Researcher: The target is a 2Fe-2S ferredoxin-type domain-containing protein from Acidobacteriota.

Target sequence: MNLTNLEDILEPFNRLIQINIQDETVSVPENNYLLRCLQFLKLEAISMGDFCWNGNCANCQVWVITDNGEKPVLSCRTRVQEGMKISRMSDTLKAIFIKPAP

Starting nanobody, numbered sequentially: DVQLVESGGGSVQAGGSLRLSCAASGRTSGLLNMAWFRQAPGKEREFVVAINLRDGSTSYADSVKGRFTISVDNAKDTVYLQMNSLKPEDTAVYYCAAAYSTTPREGFMAYWGLGTQVTVSS

Predicted starting complex, target first:
């Protein structure tokens, strides 16, 4: 499958929901794993990135703020929730979101 | 998918004006920000101006404040950049970009146009 078509890779969704990434408010599809939402934000970079998509590596790791503090999670295995606050990202993800190129 | 197509670039003498357009097509609902960036030869790409599509607020790089104006036609999904009092330092390829984020940070731009050349001769 050519990954240039987001509708072929996303789980069905009815609306975009808001989450926060390092104080940046972004709109992402509901009903998807968080790494798919990051792919929605940066399709080519995430699609071509060094991700396993199955939980066997930590390249997709992010840290989510919860009531009990900052918790590391694998974005490839973590469902997005409205209002989710991501405080940190792995070095792999930081390289994508800090060094953007088309 | 969203496609962004810039137009309106060209050559002018210093002090002149140009108006750039960026037409967005495809799945444009849900975009929160559209912006212009520019890249001069041998330099890193830099922010020029952005407009928040939700509330209409704008932000400008200090180097273009008072000379450049961004506007949007929501019915046509087109963003315009009016560039007045152009200087040789404005010479660059100008890129339109769009994001699902509320602020115009380059790392969160989801889509980019191919760019349009602006050349300002002294």
């Amino acid at each position: 499958m050519n990954l240039t078509n987001l509708e072929d890779i996303l789980e069905p969704f009815n609306r975009l929901i808001q989450i926060n990434i390092q104080d940046e408010t972004v709109s992402v599809p509901e009903n998807n794993y968080l790494l798919r939402c990051l792919q929605f934000l940066k399709l080519e970079a995430i699609s071509m990135g060094d991700f396993c998509w199955n939980g066997n590596c930590a390249n997709c790791q992010v840290w989510v703020i919860t009531d009990n503090g900052e918790k590391p999670v694998l974005s490839c295995r973590t469902r997005v929730q409205e209002g989710m606050k991501i405080s940190r990202m792995s070095d792999t993800l930081k390289a994508i979101f800090i060094k953007p190129a088309p | 998918d969203v496609q962004l197509v810039e137009s309106g670039g060209g050559s002018v003498q210093a002090g002149g004006s140009l108006r750039l357009s960026c037409a967005a097509s495809g799945r444009t609902s849900g975009l929160l920000n559209m912006a212009w960036f520019r890249q001069a030869p041998g330099k890193e790409r830099e922010f020029v101006v952005a407009i928040n599509l939700r509330d209409g607020s704008t932000s400008y790089a200090d180097s273009v404040k008072g000379r450049f104006t961004i506007s949007v036609d929501n019915a046509k999904d087109t963003v315009y950049l009016q560039m007045n009092s152009l200087k040789p330092e404005d010479t660059a390829v100008y890129y339109c970009a769009a994001a699902y984020s509320t602020t115009p940070r380059e790392g969160f731009m989801a889509y980019w146009g191919l760019g349009t050349q602006v050349t300002v001769s002294s």

Modeller: Every structure and binding outcome here comes from prediction, and nothing is measured.

Researcher: Binder G107, in the CDR3 loop, just brushes target K42, F97 and P100. Does G107F improve predicted binding, or is it a liability?

Modeller: It's a predicted liability, and the binder has no reliable placement. Glycine is small and flexible, so a phenyl ring may crowd this spot or restrict the loop. The starting design stays.

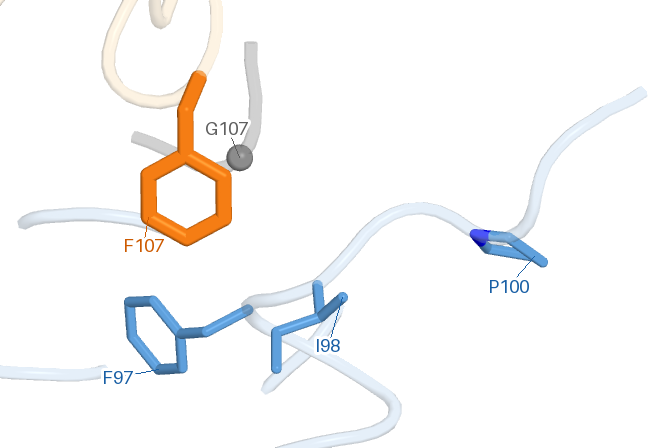
G107F near target F97, I98 and P100, with the old side chain gray, the new one orange and target residues blue. These views use one predicted model apiece and draw its polar contacts as dashes; the text follows the consensus of the predictions, so the two can differ.

Researcher: Binder Y100, also in CDR3, rests against target L16, F40 and L41 and makes a backbone hydrogen bond with target S27. True or false: Y100N makes it a weaker binder in the predictions.

Modeller: True, it comes out weaker, with no dependable pose. Small, polar asparagine probably cannot cover that hydrophobic patch as a ring does.

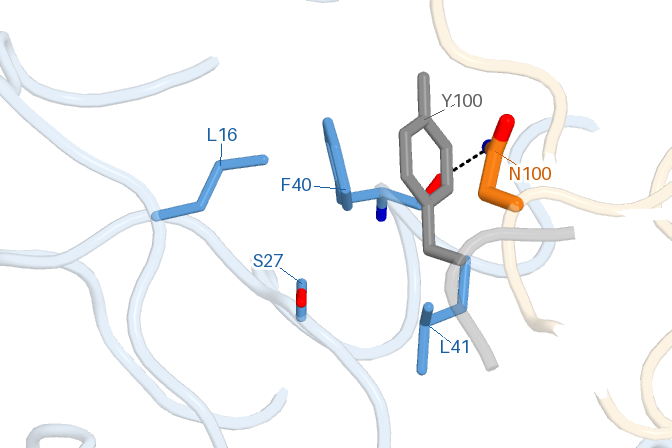
Y100N with target L16, S27, F40 and L41.

Researcher: Binder F108 in CDR3 lies against target I21, E24, V26 and F97. Does F108L retain less predicted affinity than the best design so far?

Modeller: Yes, it is predicted to retain less, and its position on the target is uncertain. Leucine is still hydrophobic, which suggests this site wants the breadth of an aromatic ring.

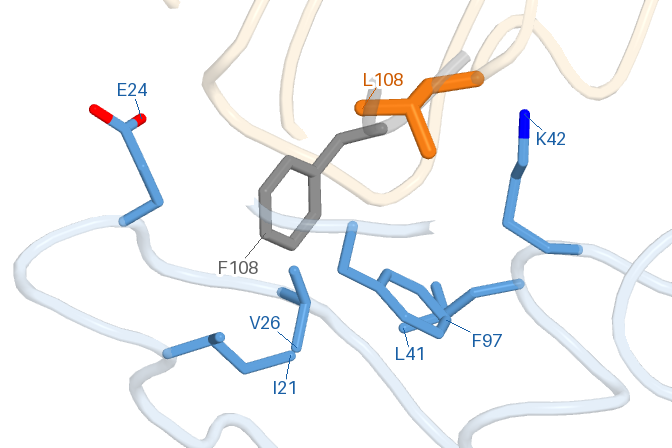
F108L among target I21, E24, V26, L41, K42 and F97.

Researcher: Binder R105 in CDR3 only grazes target Q22 and E24. Is R105L predicted to strengthen or weaken binding?

Modeller: To weaken it, and no convincing pose emerges. Even with little direct contact, arginine's positive charge may help near the acidic E24, and leucine has none to offer.

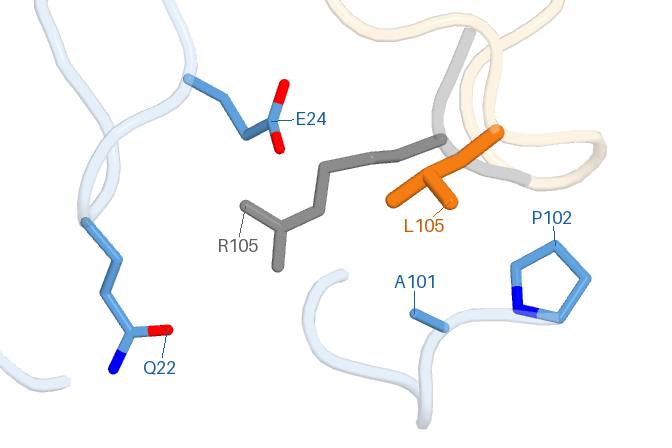
R105L with target Q22, E24, A101 and P102.

Researcher: Back at binder F108, against target I21, E24, V26 and F97, does F108W help or hurt predicted binding?

Modeller: It improves predicted binding and becomes the best design so far. The pose shifts, and tryptophan lies against target V26, K42 and F97. The backbone of binder G30 gains a hydrogen bond to target S27, and binder L32 meets target T25 and V26. Meanwhile, binder Y100 leaves target L41, and binder M109 loses its backbone hydrogen bond to target K42. The gain may owe as much to this repositioning as to the larger ring.

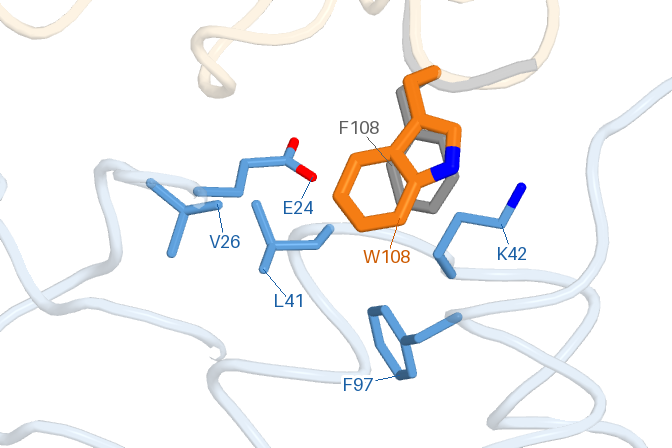
F108W with target E24, V26, L41, K42 and F97, the old binder laid onto the new pose.

Researcher: Binder S101 in CDR3 touches target E24 and hydrogen bonds to it. True or false: S101A lowers the modelled affinity.

Modeller: True, modelled affinity falls, and the pose becomes unreliable. Alanine lacks serine's hydroxyl, which may help position the loop in this design.

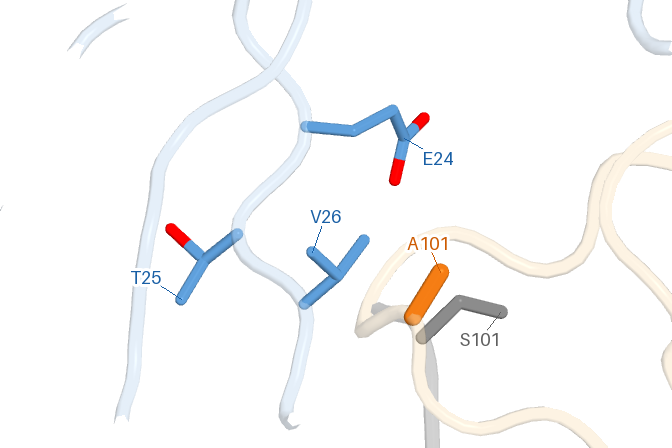
S101A beside target E24, T25 and V26.

Researcher: Binder M109 in CDR3 now has no consistent contact with the target. Does M109F retain less predicted affinity than the best design so far?

Modeller: Yes, far less is predicted, with no trustworthy pose. Contacts don't explain this, though a rigid ring might fit poorly among its current neighbours in the binder.

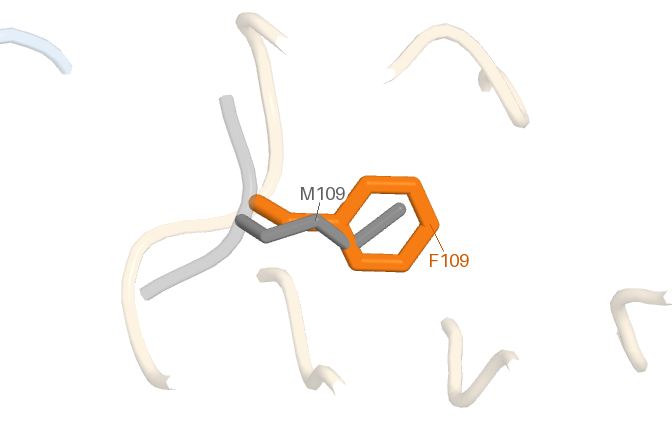
M109F, with no target residue close enough to draw.

Researcher: Binder N33, in CDR1, makes no lasting contact with the target. Is N33T expected to strengthen or weaken binding?

Modeller: It's expected to strengthen it, so the replacement joins F108W in the best design so far. Threonine makes no lasting contact either. Any benefit is presumably indirect, perhaps through the shape of the binder's loops.

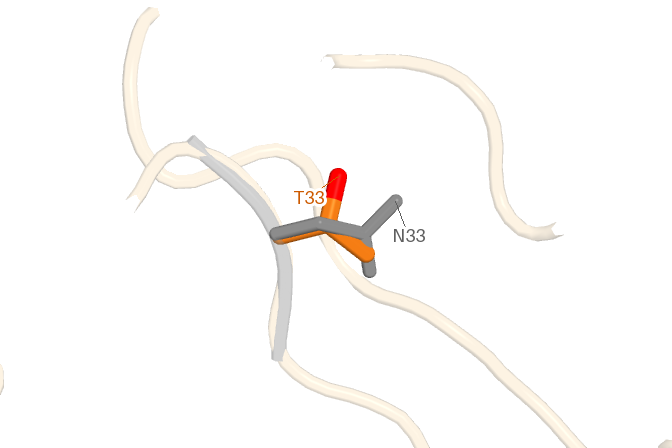
N33T, with no target residue near enough to show.

Researcher: Binder Y100 now rests against target L16, S27 and F40, keeping its backbone hydrogen bond with S27. Is Y100V a predicted improvement or a liability?

Modeller: A large predicted liability, leaving the binder without a clear placement. Valine is nonpolar but short, so hydrophobicity alone seems insufficient. The patch probably needs the ring's reach and flat face.

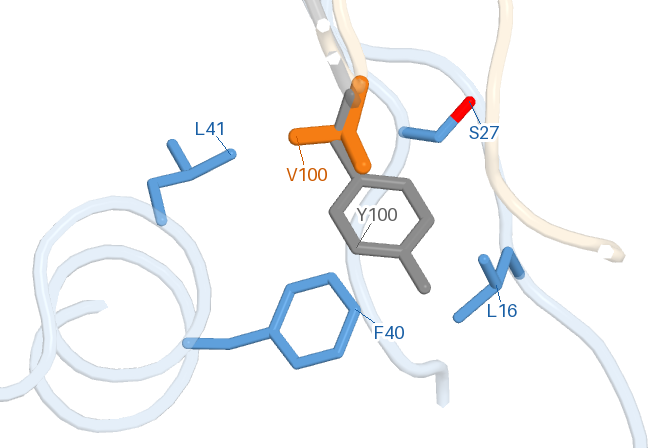
Y100V with target L16, S27, F40 and L41.

Researcher: With N33T in place, binder S101 only skims target E24, T25 and V26. True or false: S101A makes this design a weaker binder in the predictions.

Modeller: True, it comes out much weaker, and the pose is uncertain. Such faint contacts don't account for so large a loss. Serine may be supporting the loop's present shape.

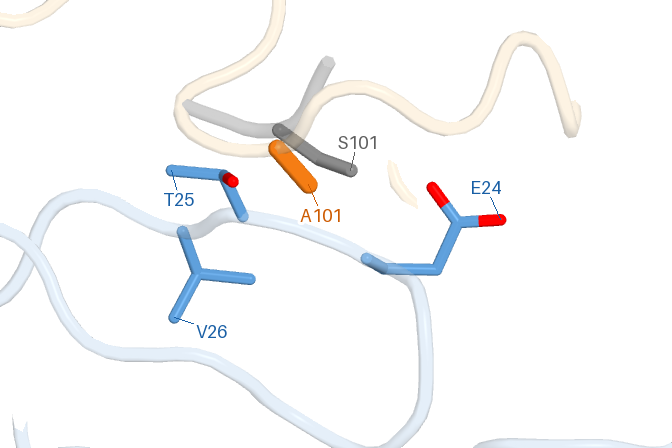
S101A next to target E24, T25 and V26.

Researcher: Binder M109 still has no regular contact with the target. With N33T present, does M109F hold less predicted affinity than the best design so far?

Modeller: Yes, its predicted affinity is far lower, again without a dependable pose. N33T doesn't make the ring acceptable, and the contacts still offer no explanation.

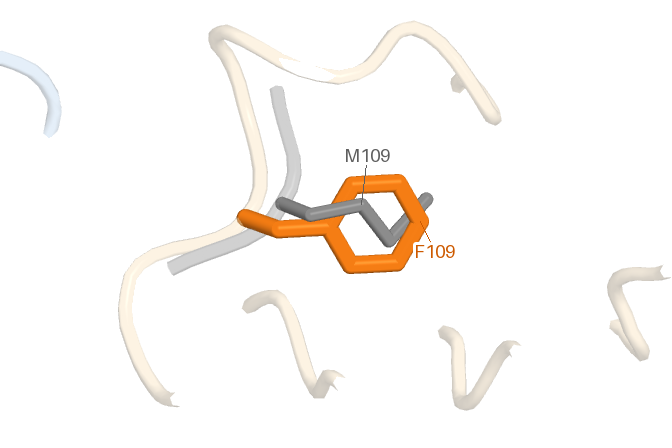
M109F in close-up, with no target residue within drawing range.

Researcher: The backbone of binder G107 now hydrogen bonds to target K42. Is G107V predicted to strengthen or weaken binding?

Modeller: To weaken it greatly, with no reliable pose. Valine branches right beside the backbone, which may prevent the loop from taking the shape that this bond requires.

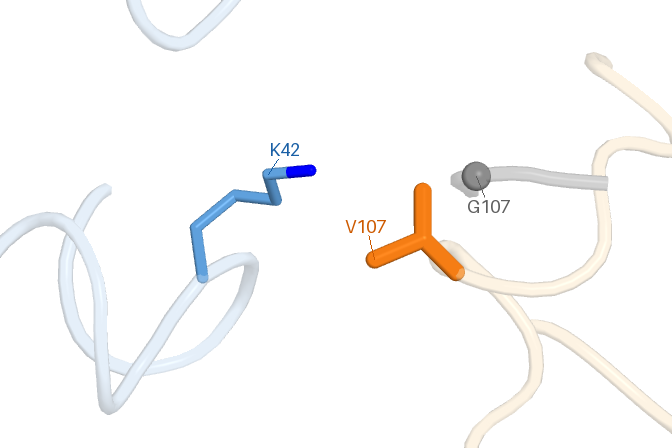
G107V near target K42.

Researcher: Take the same binder G107, with its backbone bond to target K42. Does G107D improve predicted binding, or is it a liability?

Modeller: Neither; it's predicted to be neutral, so glycine stays. Aspartate keeps the backbone hydrogen bond, so a side chain can be tolerated here. It may fit because it adapts well to turns and its negative charge suits the nearby target lysines.

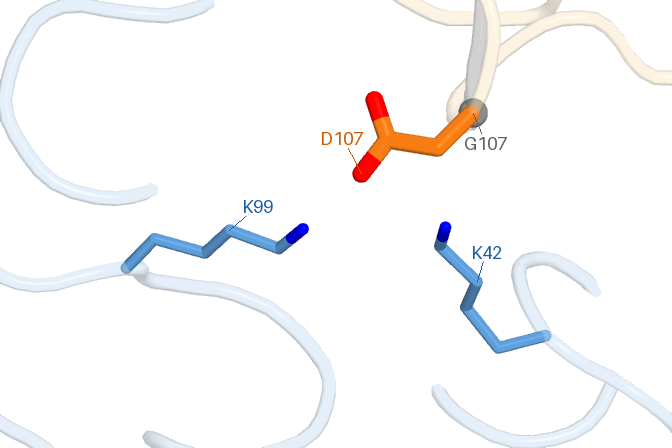
G107D with target K42 and K99.

Researcher: Consider S101A/P104V/M109F/A110G, all in CDR3. Binder S101 lightly touches target E24, T25 and V26, while binder P104, M109 and A110 make no consistent contact. True or false: together these weaken modelled binding.

Modeller: False, modelled binding is stronger, and all four enter the best design so far. The pose shifts. Binder A101 sits against target V26, binder F109 grazes target K42, and binder G110 grazes target L41 and K42. Binder V104 makes no steady contact.

Elsewhere, binder R27 meets target F40, and binder W108 gains target I21 and E24. Binder G30 loses its bond to target S27, and close packing is lost between binder L32 and target T25 and between binder Y100 and target S27.

S101A and M109F each fare badly alone, so their effect appears to depend on the rest of the loop. Removing a proline and adding a glycine may let it rearrange, but no single replacement can take the credit.

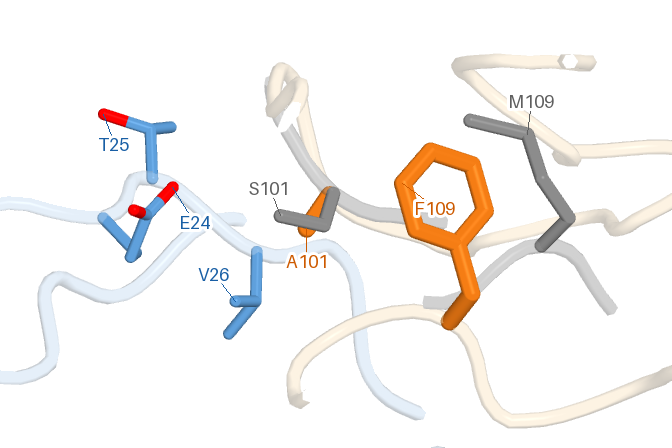
The S101A and M109F replacements, with target E24, T25 and V26.

Researcher: Binder W108 now lies against target I21, E24, V26 and F97. Does W108F retain less predicted affinity than the best design so far?

Modeller: No, it's predicted to hold more, and this becomes the best design so far. Phenylalanine touches the same residues, and binder R105 gains a hydrogen bond to the backbone of target Q22. The smaller ring may let the altered loop settle better. Which aromatic is preferred seems to depend on its surroundings.

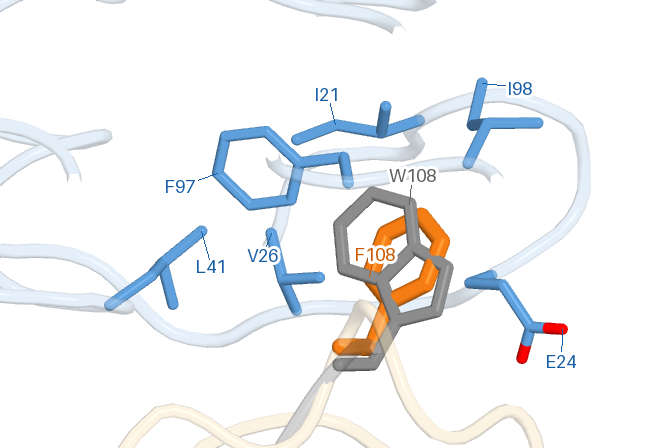
W108F among target I21, E24, V26, L41, F97 and I98.

Researcher: Binder T103 in CDR3 hydrogen bonds to target E24. Is T103K expected to strengthen or weaken binding?

Modeller: It's expected to weaken it, so threonine stays. Lysine hydrogen bonds to the backbone of target D23, lies against E24 and bonds to it through its own backbone. Binder A101 and T102 also gain contact with E24, but A101 leaves target V26 and binder R105 stops resting against E24. A positive charge looks suited to this acidic stretch, yet the long side chain may displace more useful contacts.

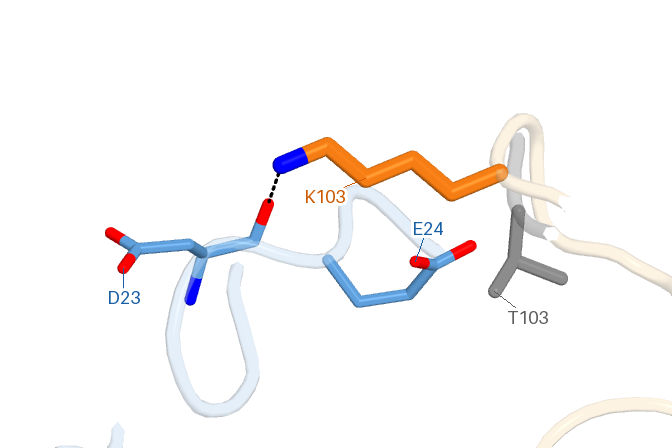
T103K beside target D23 and E24.

Researcher: Binder Y100 covers target L16 and F40 and has its backbone bond with target S27. Does Y100R benefit predicted binding, or set it back?

Modeller: It's a large predicted setback, so tyrosine stays. Arginine keeps the backbone bond and the F40 contact but loses L16, and binder Y111 comes away from target L43. Arginine has length, but its charged tip is probably a poor substitute for a ring on this hydrophobic surface.

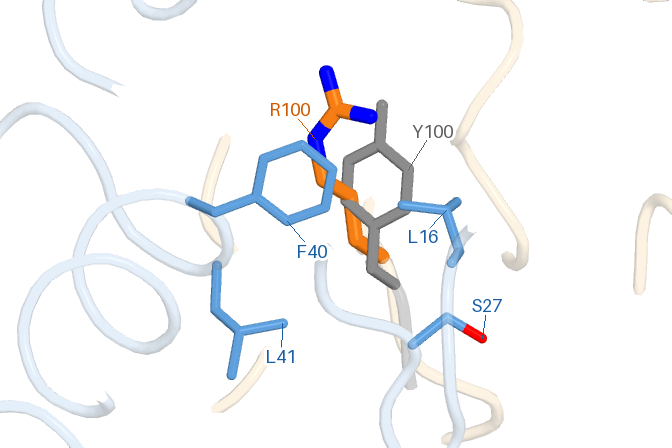
Y100R with target L16, S27, F40 and L41.

Researcher: Binder L32 in CDR1 brushes target T25 and S27, and binder A101 sits against target V26. Binder F109 grazes target K42, and binder G110 grazes L41 and K42. True or false: L32A/A101S/F109M/G110A weakens predicted binding.

Modeller: True, predicted binding is far weaker, with no convincing pose. This undoes three of the earlier joint replacements while keeping V104 and shortening L32. The loop residues may work as a set, but the loss can't be assigned to any one replacement.

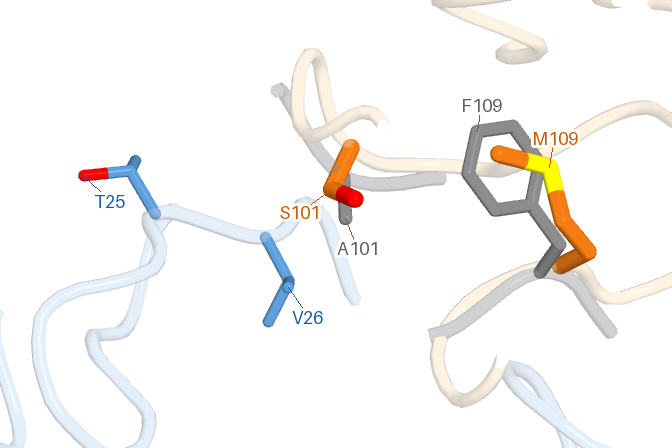
The A101S and F109M replacements, with target T25 and V26.

Researcher: Which design is best overall, then?

Modeller: The one carrying N33T/S101A/P104V/M109F/A110G, with position 108 back to phenylalanine. It is predicted to bind far better than the starting design, and its interface is modelled with confidence.

Final sequence: DVQLVESGGGSVQAGGSLRLSCAASGRTSGLLTMAWFRQAPGKEREFVVAINLRDGSTSYADSVKGRFTISVDNAKDTVYLQMNSLKPEDTAVYYCAAAYATTVREGFFGYWGLGTQVTVSS

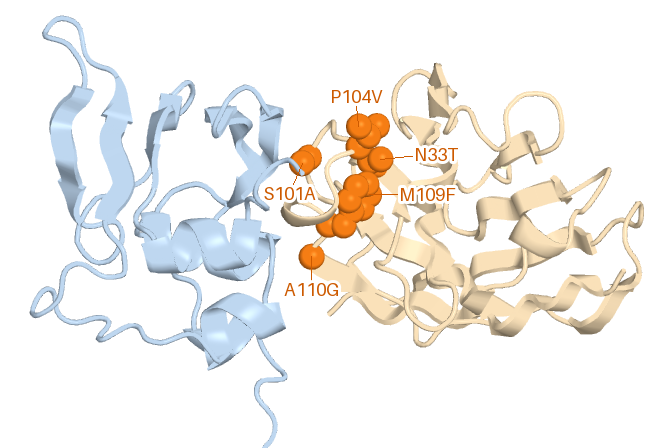
The whole final complex, with the target pale blue, the binder pale orange and side chains that differ from the start as orange spheres.

Researcher: What does this target want from a binder?

Modeller: The predictions favor a CDR3 that sets aromatic rings on the target's hydrophobic patches. Binder Y100 covers target L16 and F40, while binder F108 lies against target I21, E24, V26 and F97. Binder Y111 rests on target L41 and L43 and hydrogen bonds to the backbone of F40. At the edges, binder R27 meets target F40 and binder D1 meets target L43.

Polar contacts appear to keep the loop aligned. Binder Y100 and T102 pair backbone to backbone with target S27 and T25, and the backbone of binder G107 bonds to target K42. Target E24 takes a hydrogen bond from binder T103 and a salt bridge from binder R105, while binder E106 forms a salt bridge with target K99.

The predictions favor keeping tyrosine at binder position 100, an aromatic at 108, threonine at 103, arginine at 105, and glycine or aspartate at 107. They argue against small or charged residues at 100, leucine at 105 or 108, lysine at 103, and bulky or branched hydrophobic residues at 107. They also favor T33 despite its lack of contact, and support A101 and F109 only as part of a set with V104 and G110.